# Fitting an antibody Fv to the strands and loops of a lipocalin-like domain

The chemical problem at this site is that hydrophobic surface lies beside acidic side chains and polar loops. A binder has to cover the former while compensating the latter for any water it displaces. The target is a lipocalin-like domain-containing protein from Burkholderiales, and the binder is an antibody Fv. Every structure and outcome here is computed, with no experimental confirmation.

Target sequence: MDSARLFGRWQAQFDAGAGGTPTQAALQLERNQQFGGSLSGTITRDAAKAQVAGDVDNGVFTLEESSDGNAITATWTGQIVEGSCGREIRGVWKSVPGHTEHDFVLRKQANWQ

Starting Fv: VH: QVQLVQSGAEVKKPGSSVKVSCKASGGSIKRLQISWVRQAPGQGLEWMGWILLIFGNINYAQKFQGRVIITADESSNTAYMELNSLKSEDTAVYYCAKAEVVTNSKRPNYPSYVIDIWGQGTMVTVSS VL: DIVLTQTPLSLPVSLGDQASISCRSSQSLDEPDVDTQLHWYLQKPGQSPKLLIYKVSDRASGVPDRFSGSGSGTDFTLKISRVEAEDLGVYFCSQEKRGYPPTFGAGTKLELK

Co-folded model of the target and the binder:
Amino acid sequence: MDSARLFGRWQAQFDAGAGGTPTQAALQLERNQQFGGSLSGTITRDAAKAQVAGDVDNGVFTLEESSDGNAITATWTGQIVEGSCGREIRGVWKSVPGHTEHDFVLRKQANWQ
Amino acid sequence: QVQLVQSGAEVKKPGSSVKVSCKASGGSIKRLQISWVRQAPGQGLEWMGWILLIFGNINYAQKFQGRVIITADESSNTAYMELNSLKSEDTAVYYCAKAEVVTNSKRPNYPSYVIDIWGQGTMVTVSS
Amino acid sequence: DIVLTQTPLSLPVSLGDQASISCRSSQSLDEPDVDTQLHWYLQKPGQSPKLLIYKVSDRASGVPDRFSGSGSGTDFTLKISRVEAEDLGVYFCSQEKRGYPPTFGAGTKLELK
């Protein structure tokens, strides 16, 4: 249950891009300096970066996303895939507003990539 | 469904400080954009600053920079606004308020906001 | 900062009258990438402000259709087609143009003659 297992680079794949949204994104996760045991980081779609922060609790992964840091513009809710050794997460991404939903898969990347 | 409940009225002397609390229910304070806005008697509204705790982001209106401290505590689900070096012109009702993200027809992935949920207000009176 | 000037400051009416309130900004609120962030609030005596109209013309949930908003650039108007007793109070416009702090008009008091 240690969030440190999730630090590093991840590739996100969505089931379909919502109008103008790429189907892939790069996610960088690190220790949240403000909330110990939590995650923080960035998500990059093409050249656009957004801020993220989140938690893992009993295998449940949550992530809040903000394109400008002023408000939450998307949420991620997922599960660490059993048997993946913490390297795969599956769930649902939801936009705010509009409440568009897309399935996602997160796959942890090698550190040297 | 979010509700914001503020601490009670306060009477303060010039030069002192006040700390107003704003407890959220129906949502996590960690994930809400909370603004502080004040209203002097018979006057309009004046924005003081906002916090979005989950990212550690805090912004202050220039007028209050150096006198106001906005914080939030996840465990109590409560935001706070502290105003220091009080003067008589600081007599006002102090509101906490939550922003809502709204649709943006021009560029859907560009966020747009409106303050929509307000606490009940806290009267702070500064008098000798 | 962007100054919002409301006229009139006091608007005496009889029930059933039409009412019109003006909000003028010190600079254009038009933005190329964002819907115009001009909003209207009603504050009844002893109450906190309540959102009435957002983005110039969109009614908040539960707001009757006798309320309408219009305008662009620097000139905005709130209209009430038939004033009811529950409409009495102080109306504020506000702006949240990107890159500027939020500001509010001084208010227009809608009161009985």

Numbering runs sequentially along each chain and follows no antibody scheme. Binder residues carry HC or LC for the heavy or light chain, and residues without a prefix belong to the target.

In the starting model, CDR-H1 and CDR-H2 cover F35 and the strand surface around A53, with HC K30 and HC R31 forming salt bridges to D55 and E64, respectively. All three heavy-chain CDRs meet the loop from D68 to A71, where HC Y113 and LC R98 both engage D68. Each mutant is built on and compared with the reference, the best design up to that point.

## CDR-H2 and CDR-H3 along the strands and loops

HC L53I + HC I54Y + HC Y113R: a far worse predicted binder. In the reference, HC L53 rests on F35, HC I54 covers A53 and E64, and HC Y113 hydrogen-bonds to D68 while lying against N70 and A71. The mutant cannot be placed reliably, so its contacts are unknown. Arginine might seem a natural partner for D68, but it would not reproduce the packing of a ring. Any of the three replacements could be responsible.

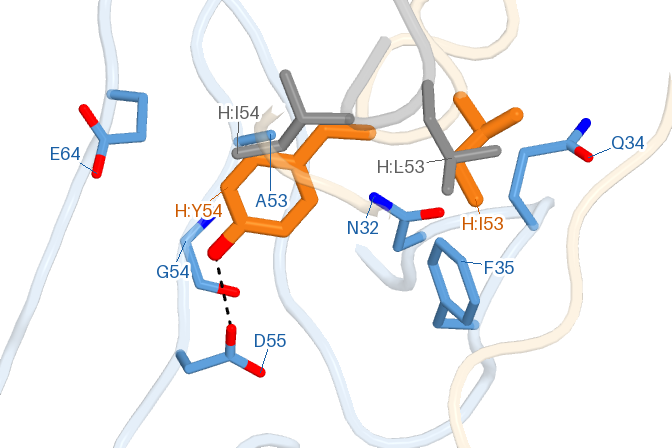
HC I54Y and HC L53I near F35, A53, D55 and E64, with old side chains gray, new ones orange and target residues blue. In every panel, a dashed line is a polar contact in that particular model; the description keeps to bonds found in a majority of the models.

HC L52M + HC F55R is predicted to impair binding severely. HC L52 normally sits against N70 and A71, while HC F55 spreads over Q51, V52, A53 and S66. No dependable arrangement emerges for the mutant. Putting a charge on that uncharged patch is a plausible cost, although the more flexible methionine may contribute.

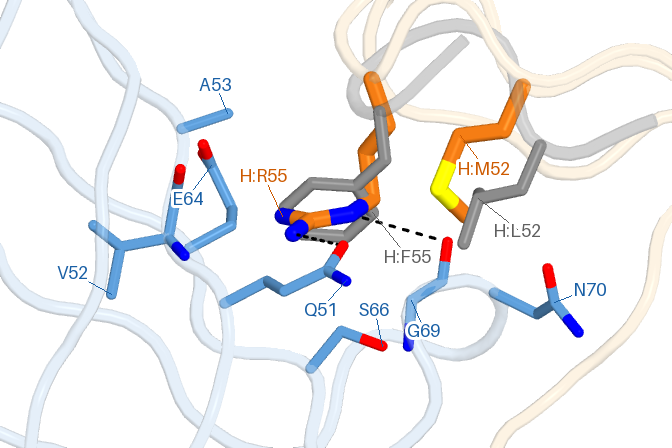
HC F55R and HC L52M with Q51, V52, A53, S66 and N70.

HC V102I + HC Y113P, applied to the same Fv, yields a much looser binder in the model. HC V102 only grazes P97, so suspicion falls mainly on the proline, which has neither a hydroxyl for D68 nor an aromatic face for N70 and A71, and also constrains the backbone. The complex is too uncertain to check this.

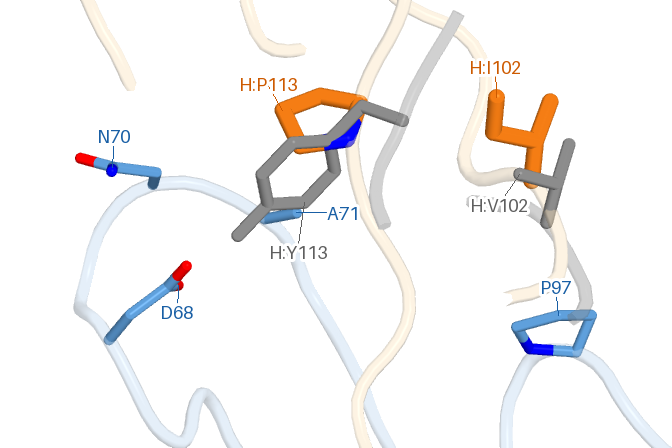
HC Y113P and HC V102I with D68, N70, A71 and P97.

HC L53T + HC I54L: essentially no change in predicted binding. The threonine still meets F35. The leucine keeps A53, exchanges E64 for F35 and makes a backbone hydrogen bond to N32. Elsewhere, HC K30 gains a hydrogen bond to S38, while contacts with I72, A71 and Q34 disappear. Gains and losses seem to cancel, and the starting Fv remains the reference.

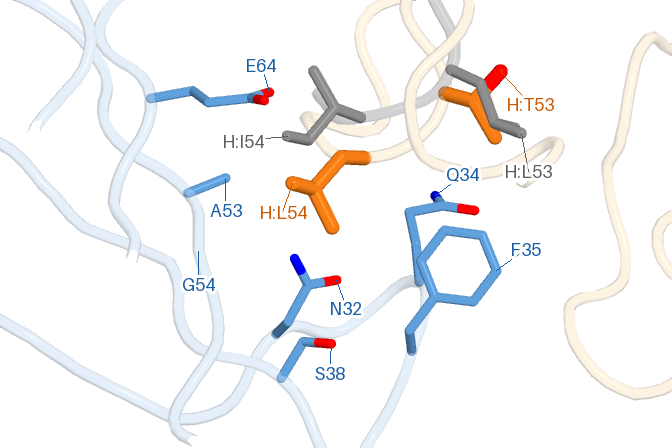
HC I54L and HC L53T beside N32, F35, A53 and E64.

HC P108E + HC N109D probably improves binding, according to the model, and becomes the reference. The contacts do not explain why. HC position 108 has no persistent partner before or after, and HC position 109 only brushes S67 in both. The added charges or the loss of proline might alter the conformation CDR-H3 prefers.

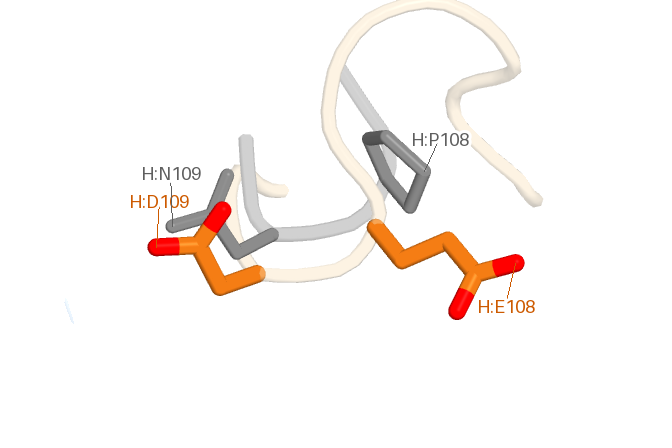
HC N109D and HC P108E, with no target residue close enough to be drawn.

HC V101I + HC P111D + LC R98N yields a far looser predicted binder than this new reference. Before replacement, HC V101 contacts V96 and P97, HC P111 lies against D68 and T73, and LC R98 pairs with D68. The mutant has no trustworthy placement. Adding a carboxylate near D68 while removing its positive partner could well be unfavorable, though the individual effects cannot be separated.

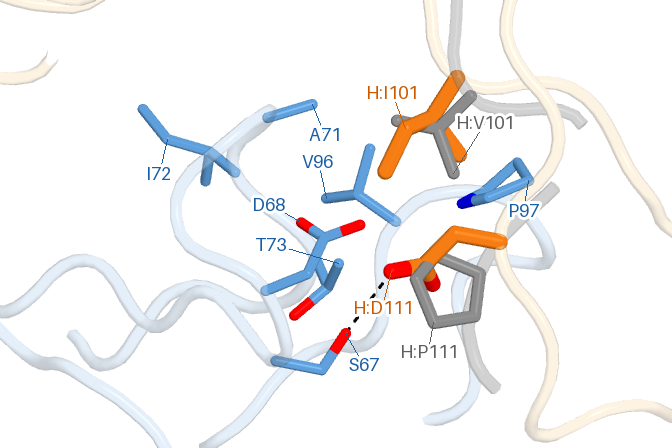
HC V101I and HC P111D with D68, T73, V96 and P97.

## The edge around F35

HC L53Y + HC G56A: predicted binding stays about the same, and neither is kept. The tyrosine retains F35 and adds packing and a backbone hydrogen bond with Q34, while the alanine loses the glycine's backbone bond to that same residue. Contact with I72 passes from HC R31 to HC F55. With leucine, threonine and tyrosine all reaching F35, HC position 53 looks permissive.

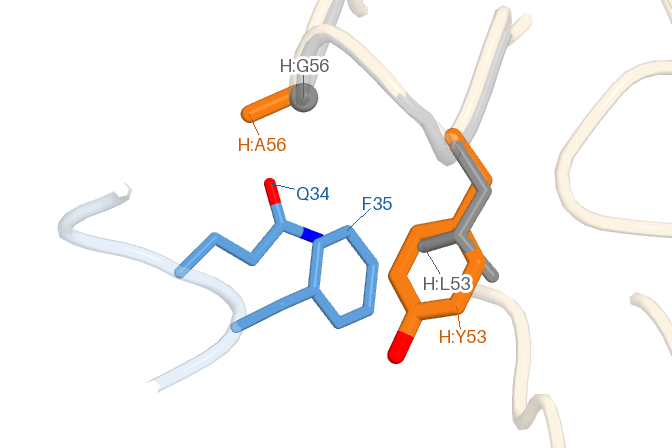
HC L53Y and HC G56A beside Q34 and F35.

HC K30R + HC Q33N is expected to make little difference to binding, so the reference stands. The lysine lies against F35, whereas the arginine only skims N32, F35, S38 and D55. The asparagine, though shorter than glutamine, preserves the hydrogen bond to the N70 backbone. HC I54 picks up I72, perhaps offsetting the lighter contact with F35.

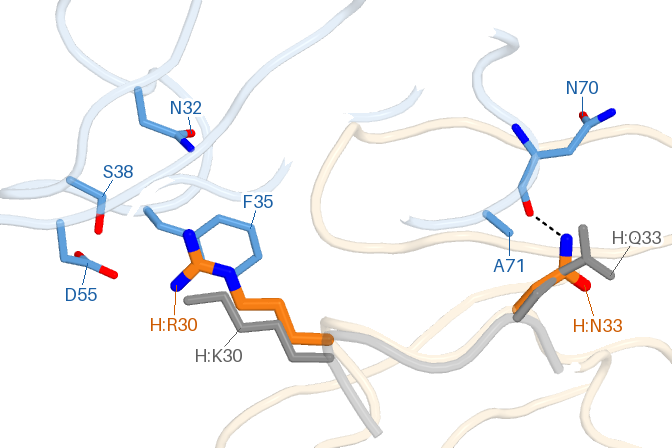
HC K30R and HC Q33N with F35, S38, D55 and N70.

## The loop from D68 to A71

HC Q33G + HC L52F, applied to the reference, yields a looser predicted binder. Glycine has no side chain to reach the N70 backbone, while phenylalanine meets N70 and A71 as leucine does. The salt bridge from LC R98 to D68 also disappears. The missing amide, the extra bulk or both may disturb how this loop is seated.

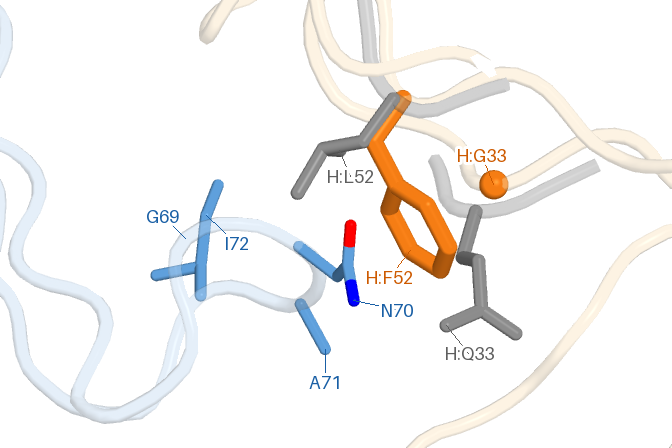
HC L52F and HC Q33G with G69, N70, A71 and I72.

HC L52T + HC Y113F: a much worse binder by prediction. The phenylalanine lacks the hydroxyl that bonds to D68, and its ring no longer holds steadily against the target. The threonine gives up A71 but keeps N70 and bonds to its backbone, while HC Q33 loses that bond. Some packing on E64 and I72 goes too, and new polar contacts with N32, S38 and D55 do not compensate. The tyrosine hydroxyl may hold its ring in place, but the threonine could share the blame.

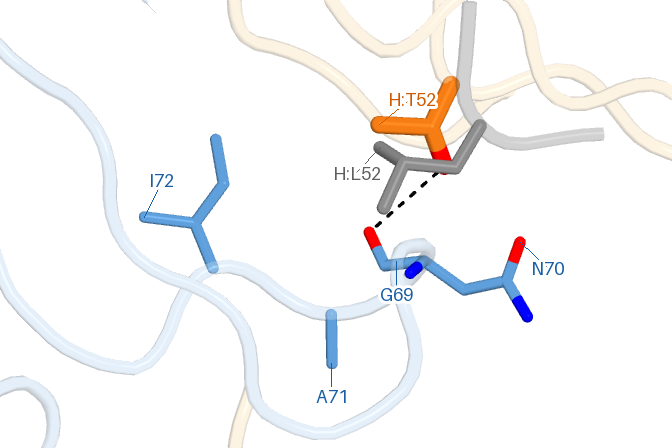
HC L52T beside G69, N70, A71 and I72.

HC Y113G + LC R98N is computed to weaken binding greatly. Neither new residue keeps a lasting contact, so D68 loses both its hydrogen bond and its salt bridge, and the ring against N70 and A71 is gone. HC K30 and HC R31 both gain salt bridges to D55, which suggests that charge pairing elsewhere cannot substitute for a grip on this loop.

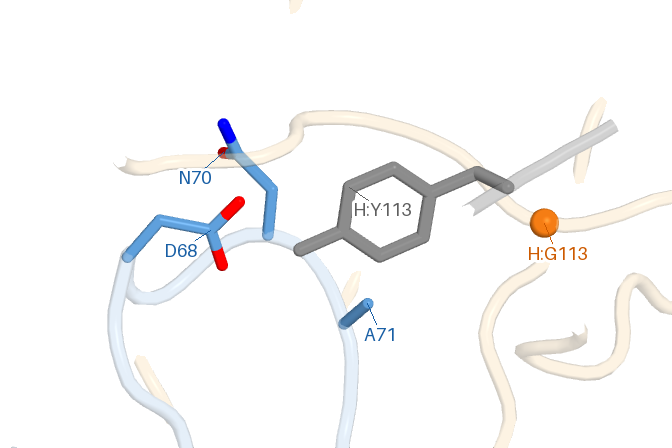
HC Y113G with D68, N70 and A71.

HC Q33L + LC R98L yields a far looser binder in the calculation, with no credible docking geometry. Leucine can supply neither the glutamine's hydrogen bond to the N70 backbone nor the arginine's charge beside D68. The likely lesson is that hydrophobic bulk is a poor substitute for these polar partners.

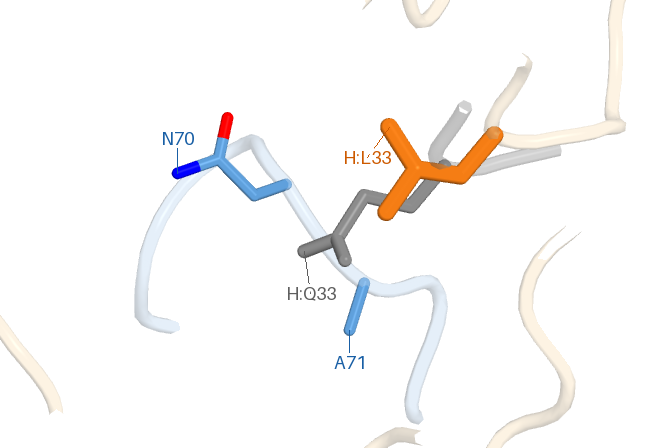
HC Q33L next to N70 and A71.

HC Q33N + LC D35E: no appreciable change in expected binding, and the pair is not retained. Asparagine again keeps the bond to the N70 backbone, so either amide seems to serve. Neither acid at LC position 35, in CDR-L1, engages the target consistently. The framework residue HC E74 comes against F35 without evident benefit.

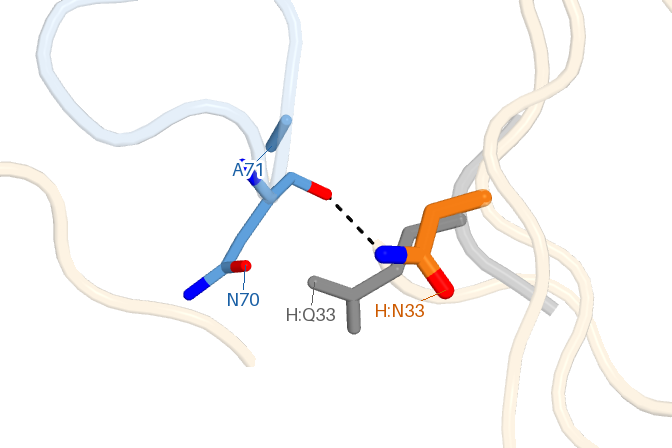
HC Q33N next to N70 and A71.

## The strand surface around D55 and E64

HC R31K + HC T103G is predicted to improve binding, and both replacements pass into the reference. Lysine preserves the salt bridge to E64 and the contact with I72, and also packs against E64. HC position 103 stays at the fringe of P97. Meanwhile, HC I54 gains I72 and HC E74 gains F35. The slimmer cation may fit better, or glycine may relax CDR-H3, but neither is tested alone.

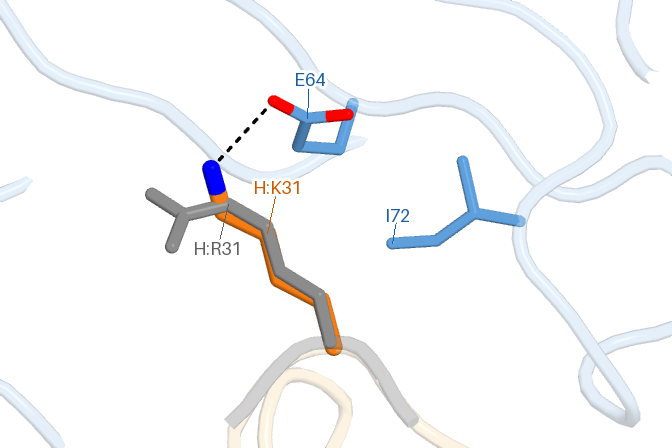
HC R31K with E64 and I72.

HC Q33N + HC I54Y + LC Q37E, applied to that design, yields a tighter predicted binder, which becomes the reference. The tyrosine keeps A53 and E64, trades I72 for G54, and adds a hydrogen bond to D55 and a backbone bond to N32. Nearby, HC K30 engages S38 and D55, and HC L53 reaches Q34. The asparagine maintains the N70 bond, and LC position 37 has no stable contact in either form. A ring tipped with a hydroxyl suits small residues bordered by an acid, so the tyrosine is a plausible explanation, though the gain belongs to the set.

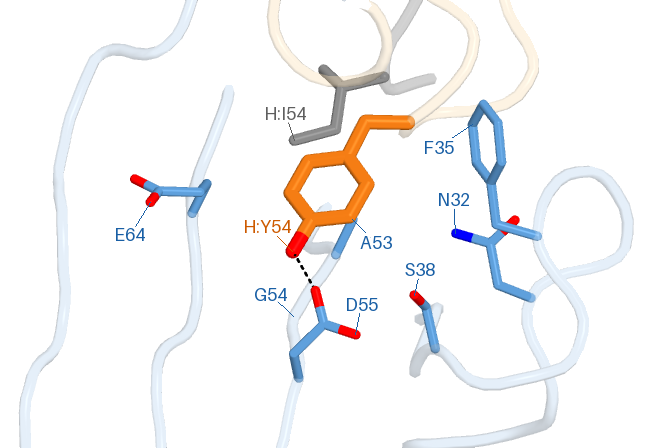
HC I54Y among N32, A53, G54, D55 and E64.

HC Y54S + HC Y113R: a far worse modelled binder. Serine hardly reaches N32 and A53, losing the ring's packing and the bond to D55. Arginine settles against N70 and hydrogen-bonds to it, without pairing with D68. HC F55 also loses I72 and its backbone bond to Q51. Both regions suffer, and an opposite charge near D68 evidently does not guarantee a salt bridge.

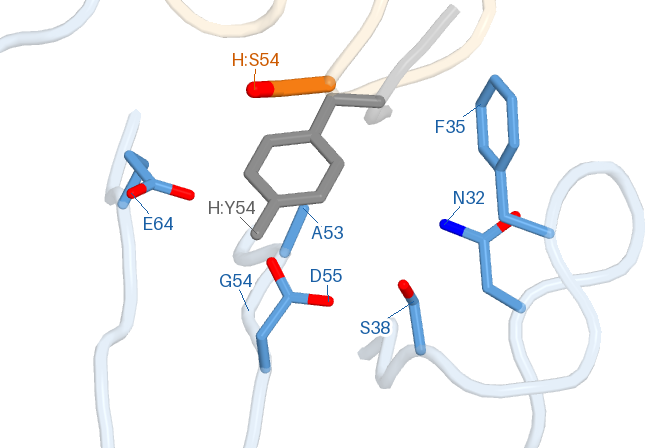
HC Y54S among N32, A53, G54, D55 and E64.

HC Y54I + HC N57S probably impairs binding, on the model's estimate, and is not adopted. Isoleucine still covers A53 and E64, but the bonds to N32 and D55 vanish, along with the neighboring gains at HC K30 and HC L53. Serine keeps the bond to the G69 backbone but loses the asparagine's bond to Q51 and its packing on G69. The reversal supports a role for the tyrosine without isolating it.

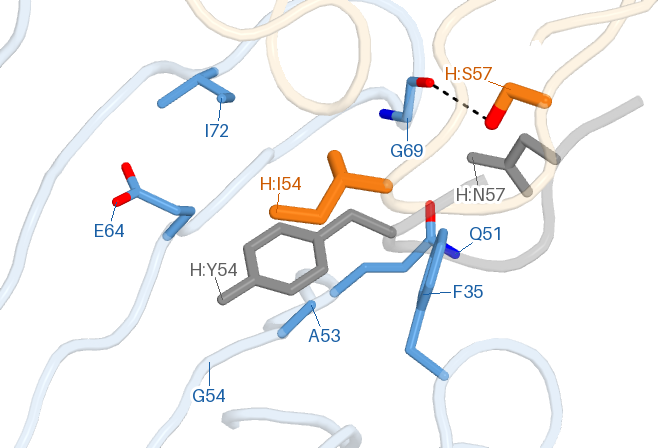
HC Y54I and HC N57S with Q51, A53, G54, E64 and G69.

## The whole interface

The best design carries HC R31K + HC Q33N + HC I54Y + HC T103G + HC P108E + HC N109D + LC Q37E. It is predicted to bind far better than the starting Fv, and its interface is modelled with confidence.

Final Fv: VH: QVQLVQSGAEVKKPGSSVKVSCKASGGSIKKLNISWVRQAPGQGLEWMGWILLYFGNINYAQKFQGRVIITADESSNTAYMELNSLKSEDTAVYYCAKAEVVGNSKREDYPSYVIDIWGQGTMVTVSS VL: DIVLTQTPLSLPVSLGDQASISCRSSQSLDEPDVDTELHWYLQKPGQSPKLLIYKVSDRASGVPDRFSGSGSGTDFTLKISRVEAEDLGVYFCSQEKRGYPPTFGAGTKLELK

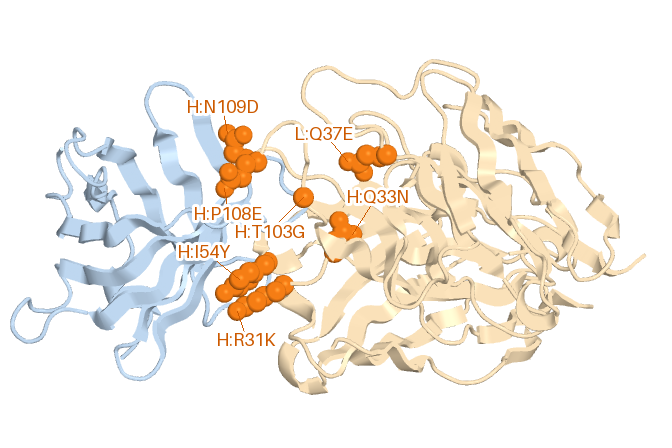
The whole final complex, with the target pale blue, the binder pale orange and side chains that differ from the start as orange spheres.

The predictions favor a binder that holds both the D68 loop and the adjacent strands. On the loop, that means tyrosine at HC 113 and arginine at LC 98 for D68, amides at HC 33 and HC 57 for the backbone of N70 and G69, and packing from HC W50 and HC L52. On the strands, it means phenylalanine at HC 55, tyrosine at HC 54 reaching across A53 and G54 to D55, and lysines at HC 30 and HC 31 facing D55 and E64. HC position 53 accepts varied side chains against F35. Glycine at HC 103 and acids at HC 108 and HC 109 accompany predicted gains that their own contacts do not explain.

The predictions argue against replacing HC Y113 or LC R98, since every mutant that does so fares far worse, though always with other replacements present. With the same caveat, they disfavor an acid at HC 111 beside D68, arginine at HC 55, a small residue at HC 54, and giving up either the leucine at HC 52 or the amide at HC 33.